# Side-chain edits in a nanobody against a DUF1488 family protein

Target, a DUF1488 family protein from Burkholderiales: MQFEECTEGPFRIYAGAVEAPLGEGYIAALVVRRIDDGTPRGAETFRDESLACGYRWGTARDAQFYAMRRARQIINRELSTNP

Starting nanobody: EVQLQASGGGFVQPGGSLRLSCAASGSILLLFGVGWFRQAPGKEREFVSAISFGSSSTSYYADSVKGRFTISRDNSKNTVYLQMNSLRAEDTATYYCAPWSSRYNGPFSGYWGQGTQVTVSS

Modelled complex:
Amino acid sequence: MQFEECTEGPFRIYAGAVEAPLGEGYIAALVVRRIDDGTPRGAETFRDESLACGYRWGTARDAQFYAMRRARQIINRELSTNP
Amino acid sequence: EVQLQASGGGFVQPGGSLRLSCAASGSILLLFGVGWFRQAPGKEREFVSAISFGSSSTSYYADSVKGRFTISRDNSKNTVYLQMNSLRAEDTATYYCAPWSSRYNGPFSGYWGQGTQVTVSS
Repeated sequence: MQFEECTEGPFRIYAGAVEAPLGEGYIAALVVRRIDDGTPRGAETFRDESLACGYRWGTARDAQFYAMRRARQIINRELSTNP
Repeated sequence: EVQLQASGGGFVQPGGSLRLSCAASGSILLLFGVGWFRQAPGKEREFVSAISFGSSSTSYYADSVKGRFTISRDNSKNTVYLQMNSLRAEDTATYYCAPWSSRYNGPFSGYWGQGTQVTVSS
């Protein structure tokens, strides 16, 4: 199972699951960057390596799914304010 | 898609040296830290070393490798290196690299590639 790295419009999404300490599940992490003018780095729009206040999901897939859902909400909000 | 690829393993005599490489396509090494982990047959995967991301990167080492191993980062090549000196038989393992969270001191799940075998033969 791979780290979710994908492009949606002018955004690059990095969504993943971090193995929690002591084998206590998975923590959702997310970075979103805006890549409007093709620069390799873009501008970081969002970063949170402890989504949902550090909630522990039972599987890495569930944590990654939550992170991707959150990414889409962030992108939609960003497009509404900075088209 | 992004993959982390560990390489540089091999056979070496005790006291010898190897340099492992962890290369990524894309920007993943610019966004997260990188951790090295190893697993010998019949043992749990264990932390070896990590380097944080940021303007002031910090290097971390397991007690068993301090003074012998050095982690470094080359952002222009999107690669992290693990220089292993004074190798011992107990360093024999498959070595893996993964994006690493300094907040939780843990790897991101699902980034374990094939790994690279290090064998230290007496």

The site lies mainly on the target's strands and neighbouring loops. The nanobody's CDR1 meets target F3, Y14 and R33, while its CDR3 runs along target A17 to E19 and reaches P21 and S50. Numbering is sequential along each chain, not by an antibody scheme. Nothing was measured: every structure and outcome here is a computed prediction. Each step is compared with the working design, the best so far.

## P107G

P107G lowers computed binding. In CDR3, proline packs against target E19 and shares a backbone hydrogen bond with it. The glycine variant has no reliable pose, perhaps because the loop loses both packing and rigidity.

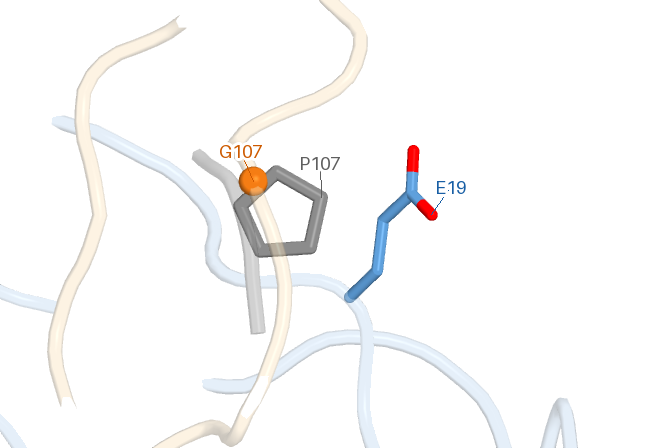
P107G near target E19, overlaid on the earlier pose, with the old side chain gray, the new orange and target residues blue. Throughout, dashed lines are the polar contacts of just the one model drawn; the text counts only contacts that most of the models share.

## Y104R

With Y104R, computed binding goes down. This CDR3 tyrosine rests on target P21, I27 and S50, hydrogen-bonding to the serine. Arginine leaves the pose uncertain; a flexible, charged chain probably suits this largely nonpolar patch less than a ring does.

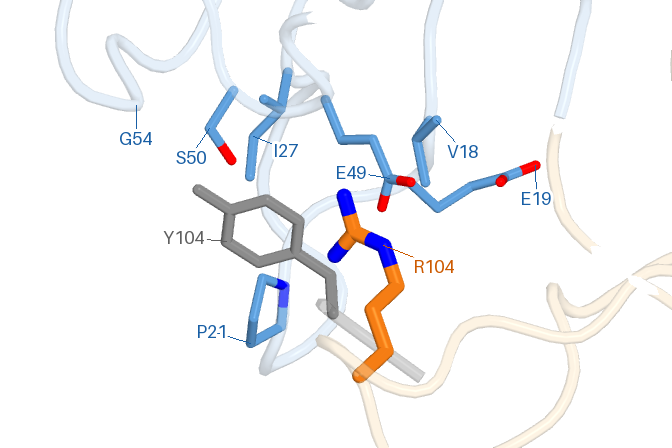
Y104R with target P21, I27 and S50.

## L31F

L31F in CDR1 raises computed binding and enters the working design. Phenylalanine keeps leucine's packing on target Y14 and R33 and its backbone hydrogen bond to target R47, and also reaches target R41. An aromatic face may suit these arginines, although binder F32 loses contact with target E49.

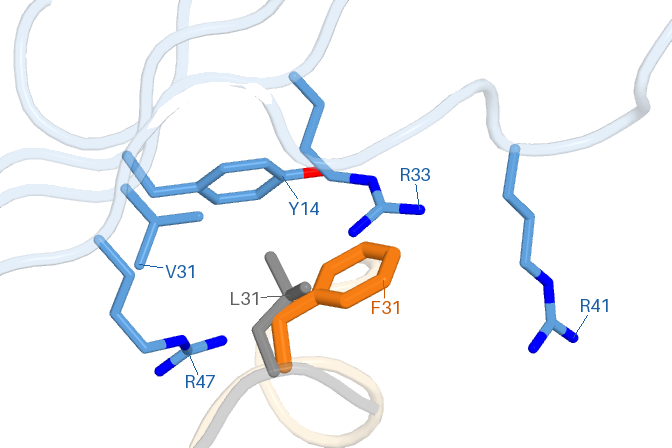
L31F among target Y14, R33, R41 and R47.

## R103V + S109A

Computed binding rises with R103V + S109A, and both CDR3 edits are kept. Arginine only grazed target D48 and S50, whereas valine packs against target E49. Alanine retains serine's backbone hydrogen bond to target A17 and its packing on target Y26. Neither edit can be credited separately.

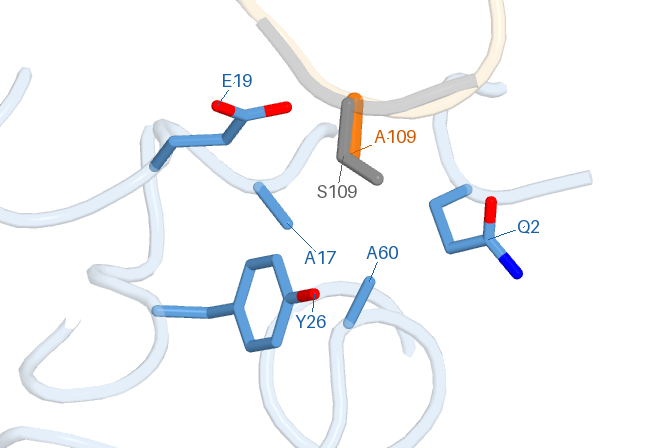
S109A beside target A17 and Y26.

## F108Y

F108Y sends computed binding sharply down. The CDR3 phenylalanine lies on target F3, G16, V18 and A29, and tyrosine yields no dependable pose. Its hydroxyl is probably hard to accommodate on this nonpolar surface.

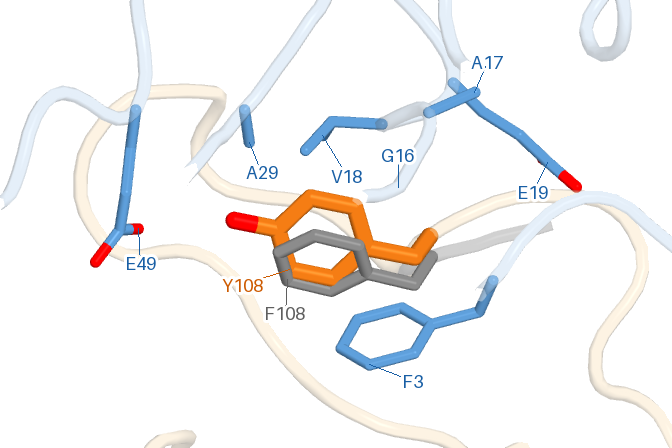
F108Y overlaid on the earlier pose, near target F3, G16, V18 and A29.

## F108M

F108M causes a large fall in computed binding, and the complex cannot be placed confidently. Methionine is hydrophobic, so the patch around target V18 and A29 seems to need the ring's flat shape as well.

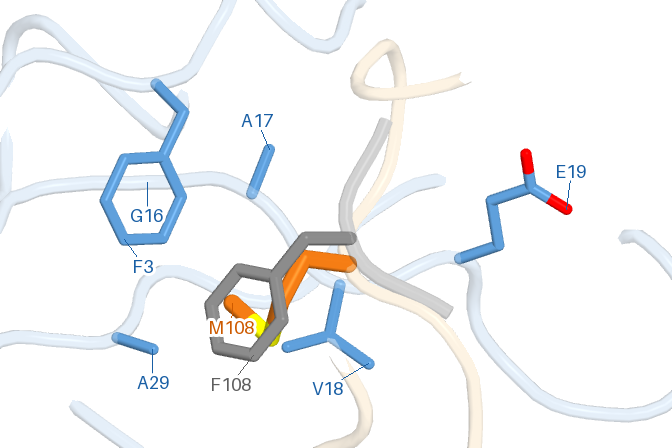
F108M overlaid on the earlier pose, near target F3, V18 and A29.

## F31L + V103I

Under F31L + V103I, computed binding drops steeply. Phenylalanine packed on target Y14 and R33, and valine on target E49; the variant has no trustworthy pose. Leucine was accommodated in the starting design, which casts suspicion on the bulkier isoleucine without isolating it.

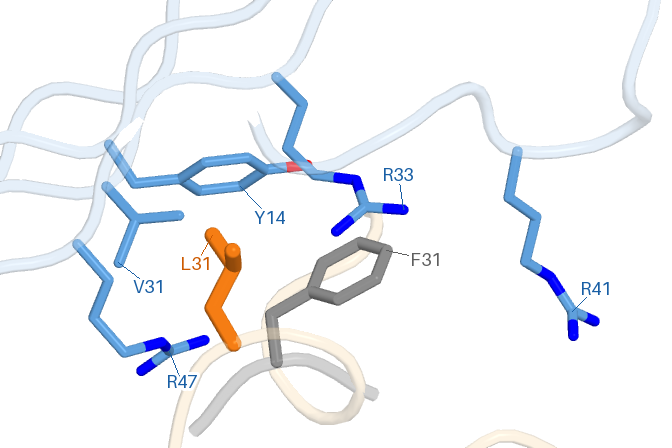
F31L overlaid on the earlier pose, with target Y14, R33 and R47.

## L30A

L30A leaves computed binding about level and is not adopted. The CDR1 leucine packs on target R41, which alanine only brushes, so that contact appears to contribute little.

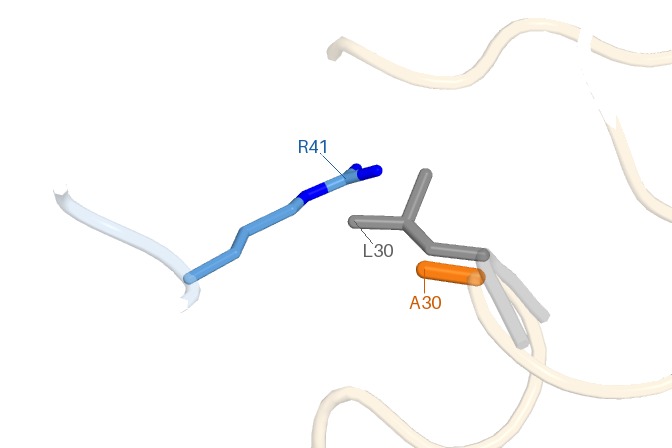
L30A next to target R41.

## F108T

Computed binding falls far with F108T, and no clear pose emerges. Small, polar threonine presumably cannot cover the surface that phenylalanine spans from target F3 to A29.

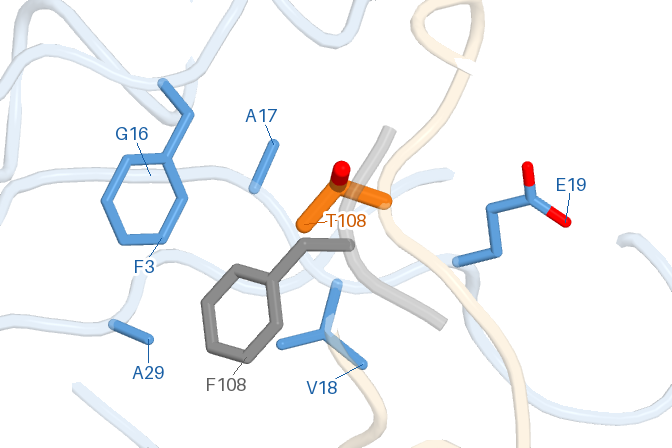
F108T overlaid on the earlier pose, near target F3, V18 and A29.

## L30I

L30I brings computed binding down heavily. The pose shifts: where leucine touched target R41, isoleucine packs on target Y14 and V31 and makes a backbone hydrogen bond to target R47. Binder F31 leaves target R33 and gains target F3, and binder S27 loses its hydrogen bond to target Y14. Branching near the backbone may disturb CDR1.

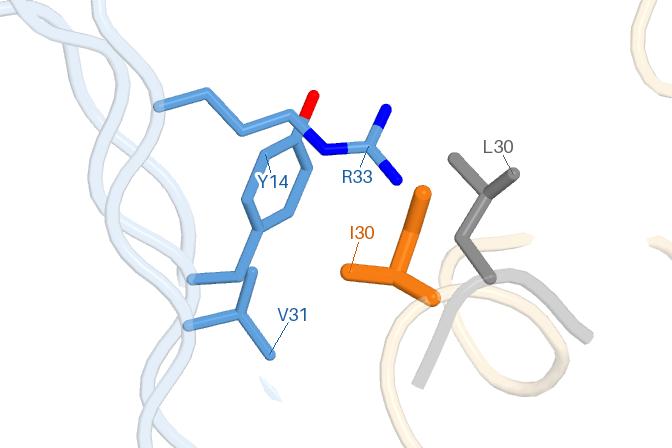
L30I with target Y14, V31 and R33, the old binder overlaid on the new pose.

## F31D

After F31D, computed binding is essentially unchanged, and phenylalanine stays. Aspartate trades ring packing for salt bridges with target R33, R41 and R47, keeping the backbone hydrogen bond. It also sits near the like-charged target E44, and binder S27 loses its bond to target Y14. Gains and costs plausibly cancel.

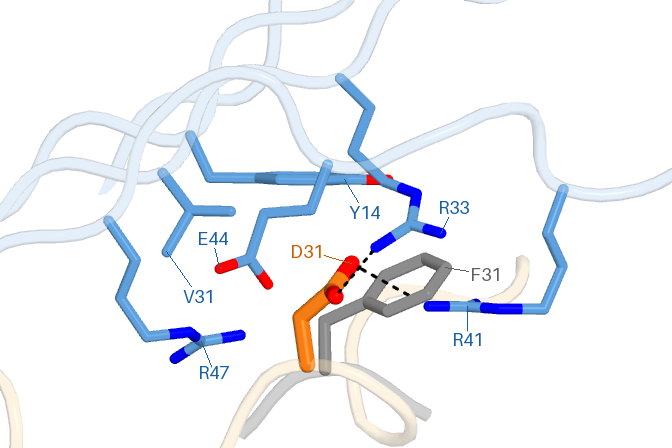
F31D among target R33, R41, E44 and R47.

## L30F

L30F lowers computed binding substantially. Phenylalanine packs on target R41 just as leucine does, and binder F32 regains target E49. These contacts do not explain the loss.

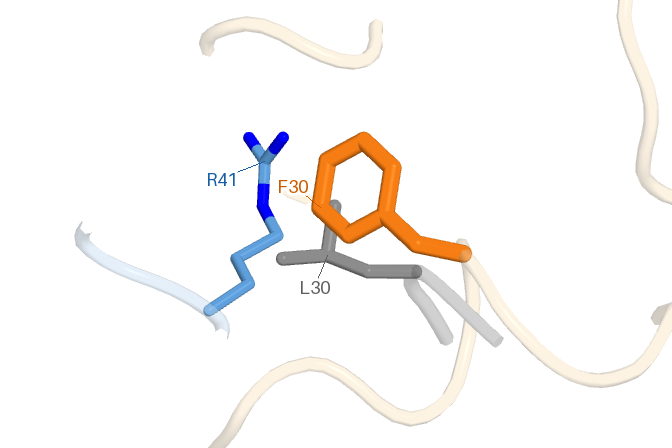
L30F beside target R41.

## Y104W

Computed binding goes up with Y104W, which joins the working design. Tryptophan retains the packing on target P21, I27 and S50 and adds target V18 and R56. A hydrogen bond to the backbone of target E49 replaces the one to S50. The larger ring probably fills this patch more completely.

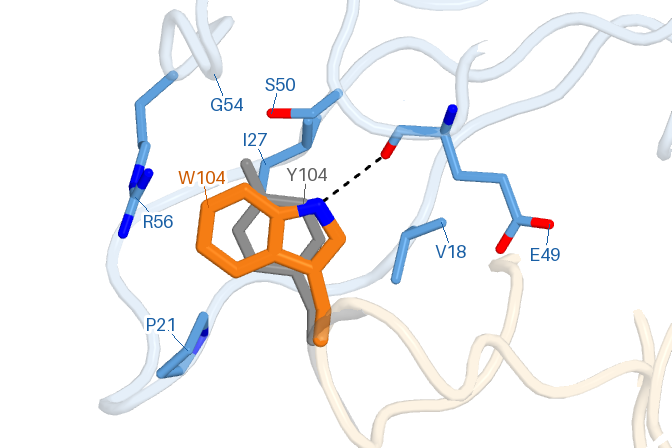
Y104W with target V18, P21, I27, E49, S50 and R56.

## Y111F

Y111F, at the end of CDR3, increases computed binding and is carried forward. Both rings pack on target F3, but only tyrosine hydrogen-bonds to its backbone. That bond may not repay the cost of taking a hydroxyl out of water.

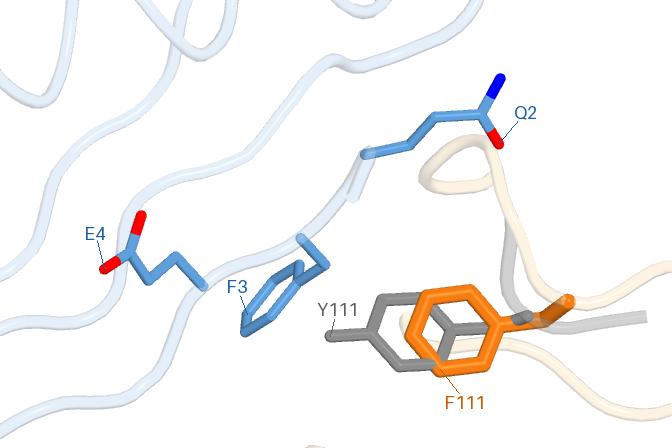
Y111F against target F3.

## G106I + F108Y

G106I + F108Y produces a steep decline in computed binding. In CDR3, isoleucine packs on target V18 and A20, where glycine hardly reached V18. Tyrosine hydrogen-bonds to target E49 but loses target G16. Binder W104 leaves target R56, and target E19 loses its salt bridge to binder R45 and its packing with binder P107. F108Y alone was already costly, so isoleucine's share is unknown.

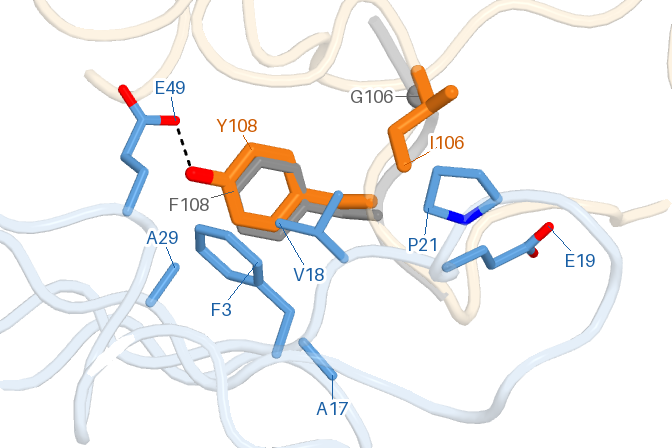
G106I + F108Y near target F3, V18, A29 and E49.

## V103S + F111Y

With V103S + F111Y, computed binding goes down markedly. Serine scarcely reaches target E49, against which valine packed, while tyrosine still rests on target F3. Among other changes, binder V2 leaves target F3 and binder W112 loses a hydrogen bond to target E19. Restoring tyrosine reverses an earlier gain, so serine cannot be assigned the whole loss.

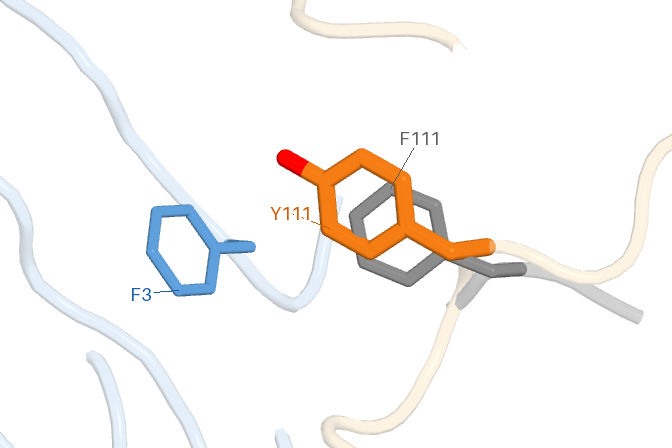
F111Y beside target F3.

## I28L + P107R

I28L + P107R cuts computed binding severely. In CDR1, leucine packs on target F3 as isoleucine did. Arginine keeps proline's contacts with target E19 and adds a salt bridge, but framework R45 loses its own, suggesting competition. Binder V2 also leaves target E5, and binder F111 leaves target F3. The two edits' effects cannot be separated.

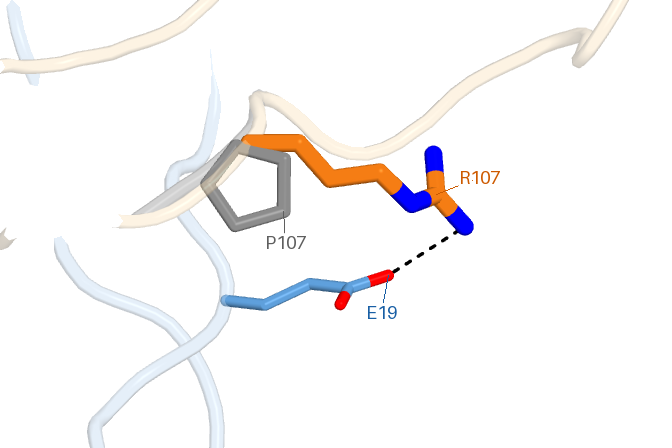
P107R beside target E19.

## What the target wants

The best design carries L31F + R103V + Y104W + S109A + Y111F. Its computed binding is far above that of the start, and its interface is predicted with confidence.

Final nanobody: EVQLQASGGGFVQPGGSLRLSCAASGSILLFFGVGWFRQAPGKEREFVSAISFGSSSTSYYADSVKGRFTISRDNSKNTVYLQMNSLRAEDTATYYCAPWSSVWNGPFAGFWGQGTQVTVSS

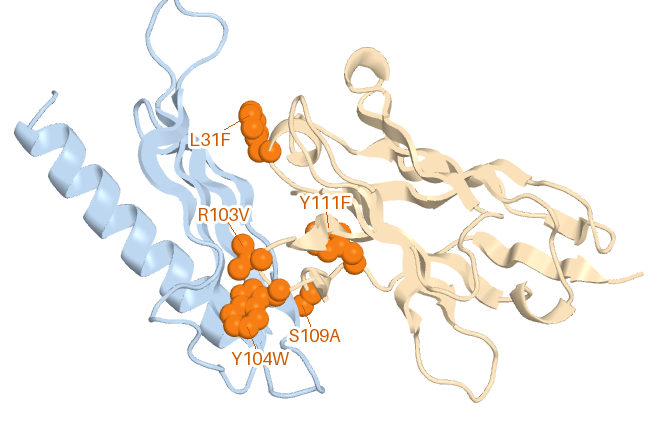
The final complex, with the target pale blue, the binder pale orange and changed side chains as orange spheres.

The predictions favor aromatic rings at the main packing positions. Binder 108 needs phenylalanine over target F3, G16, V18 and A29; tyrosine, methionine and threonine all fare much worse. Binder 104 does best with tryptophan against target P21 and I27, and binder 111 prefers phenylalanine to tyrosine on target F3. Among the target's arginines, binder 31 accepts phenylalanine or aspartate about equally.

The modelled CDR3 is also held by backbone hydrogen bonds from binder P107 and A109 to target E19 and A17, while framework R45 forms a salt bridge with E19. Proline is favored at binder 107, and valine at 103 with alanine at 109 is supported as a pair.

The predictions argue against arginine at binder 104, glycine at 107, and isoleucine or phenylalanine at 30, where leucine or alanine suffices. An added hydrogen bond or salt bridge does not by itself raise computed binding, particularly when established contacts are lost alongside it.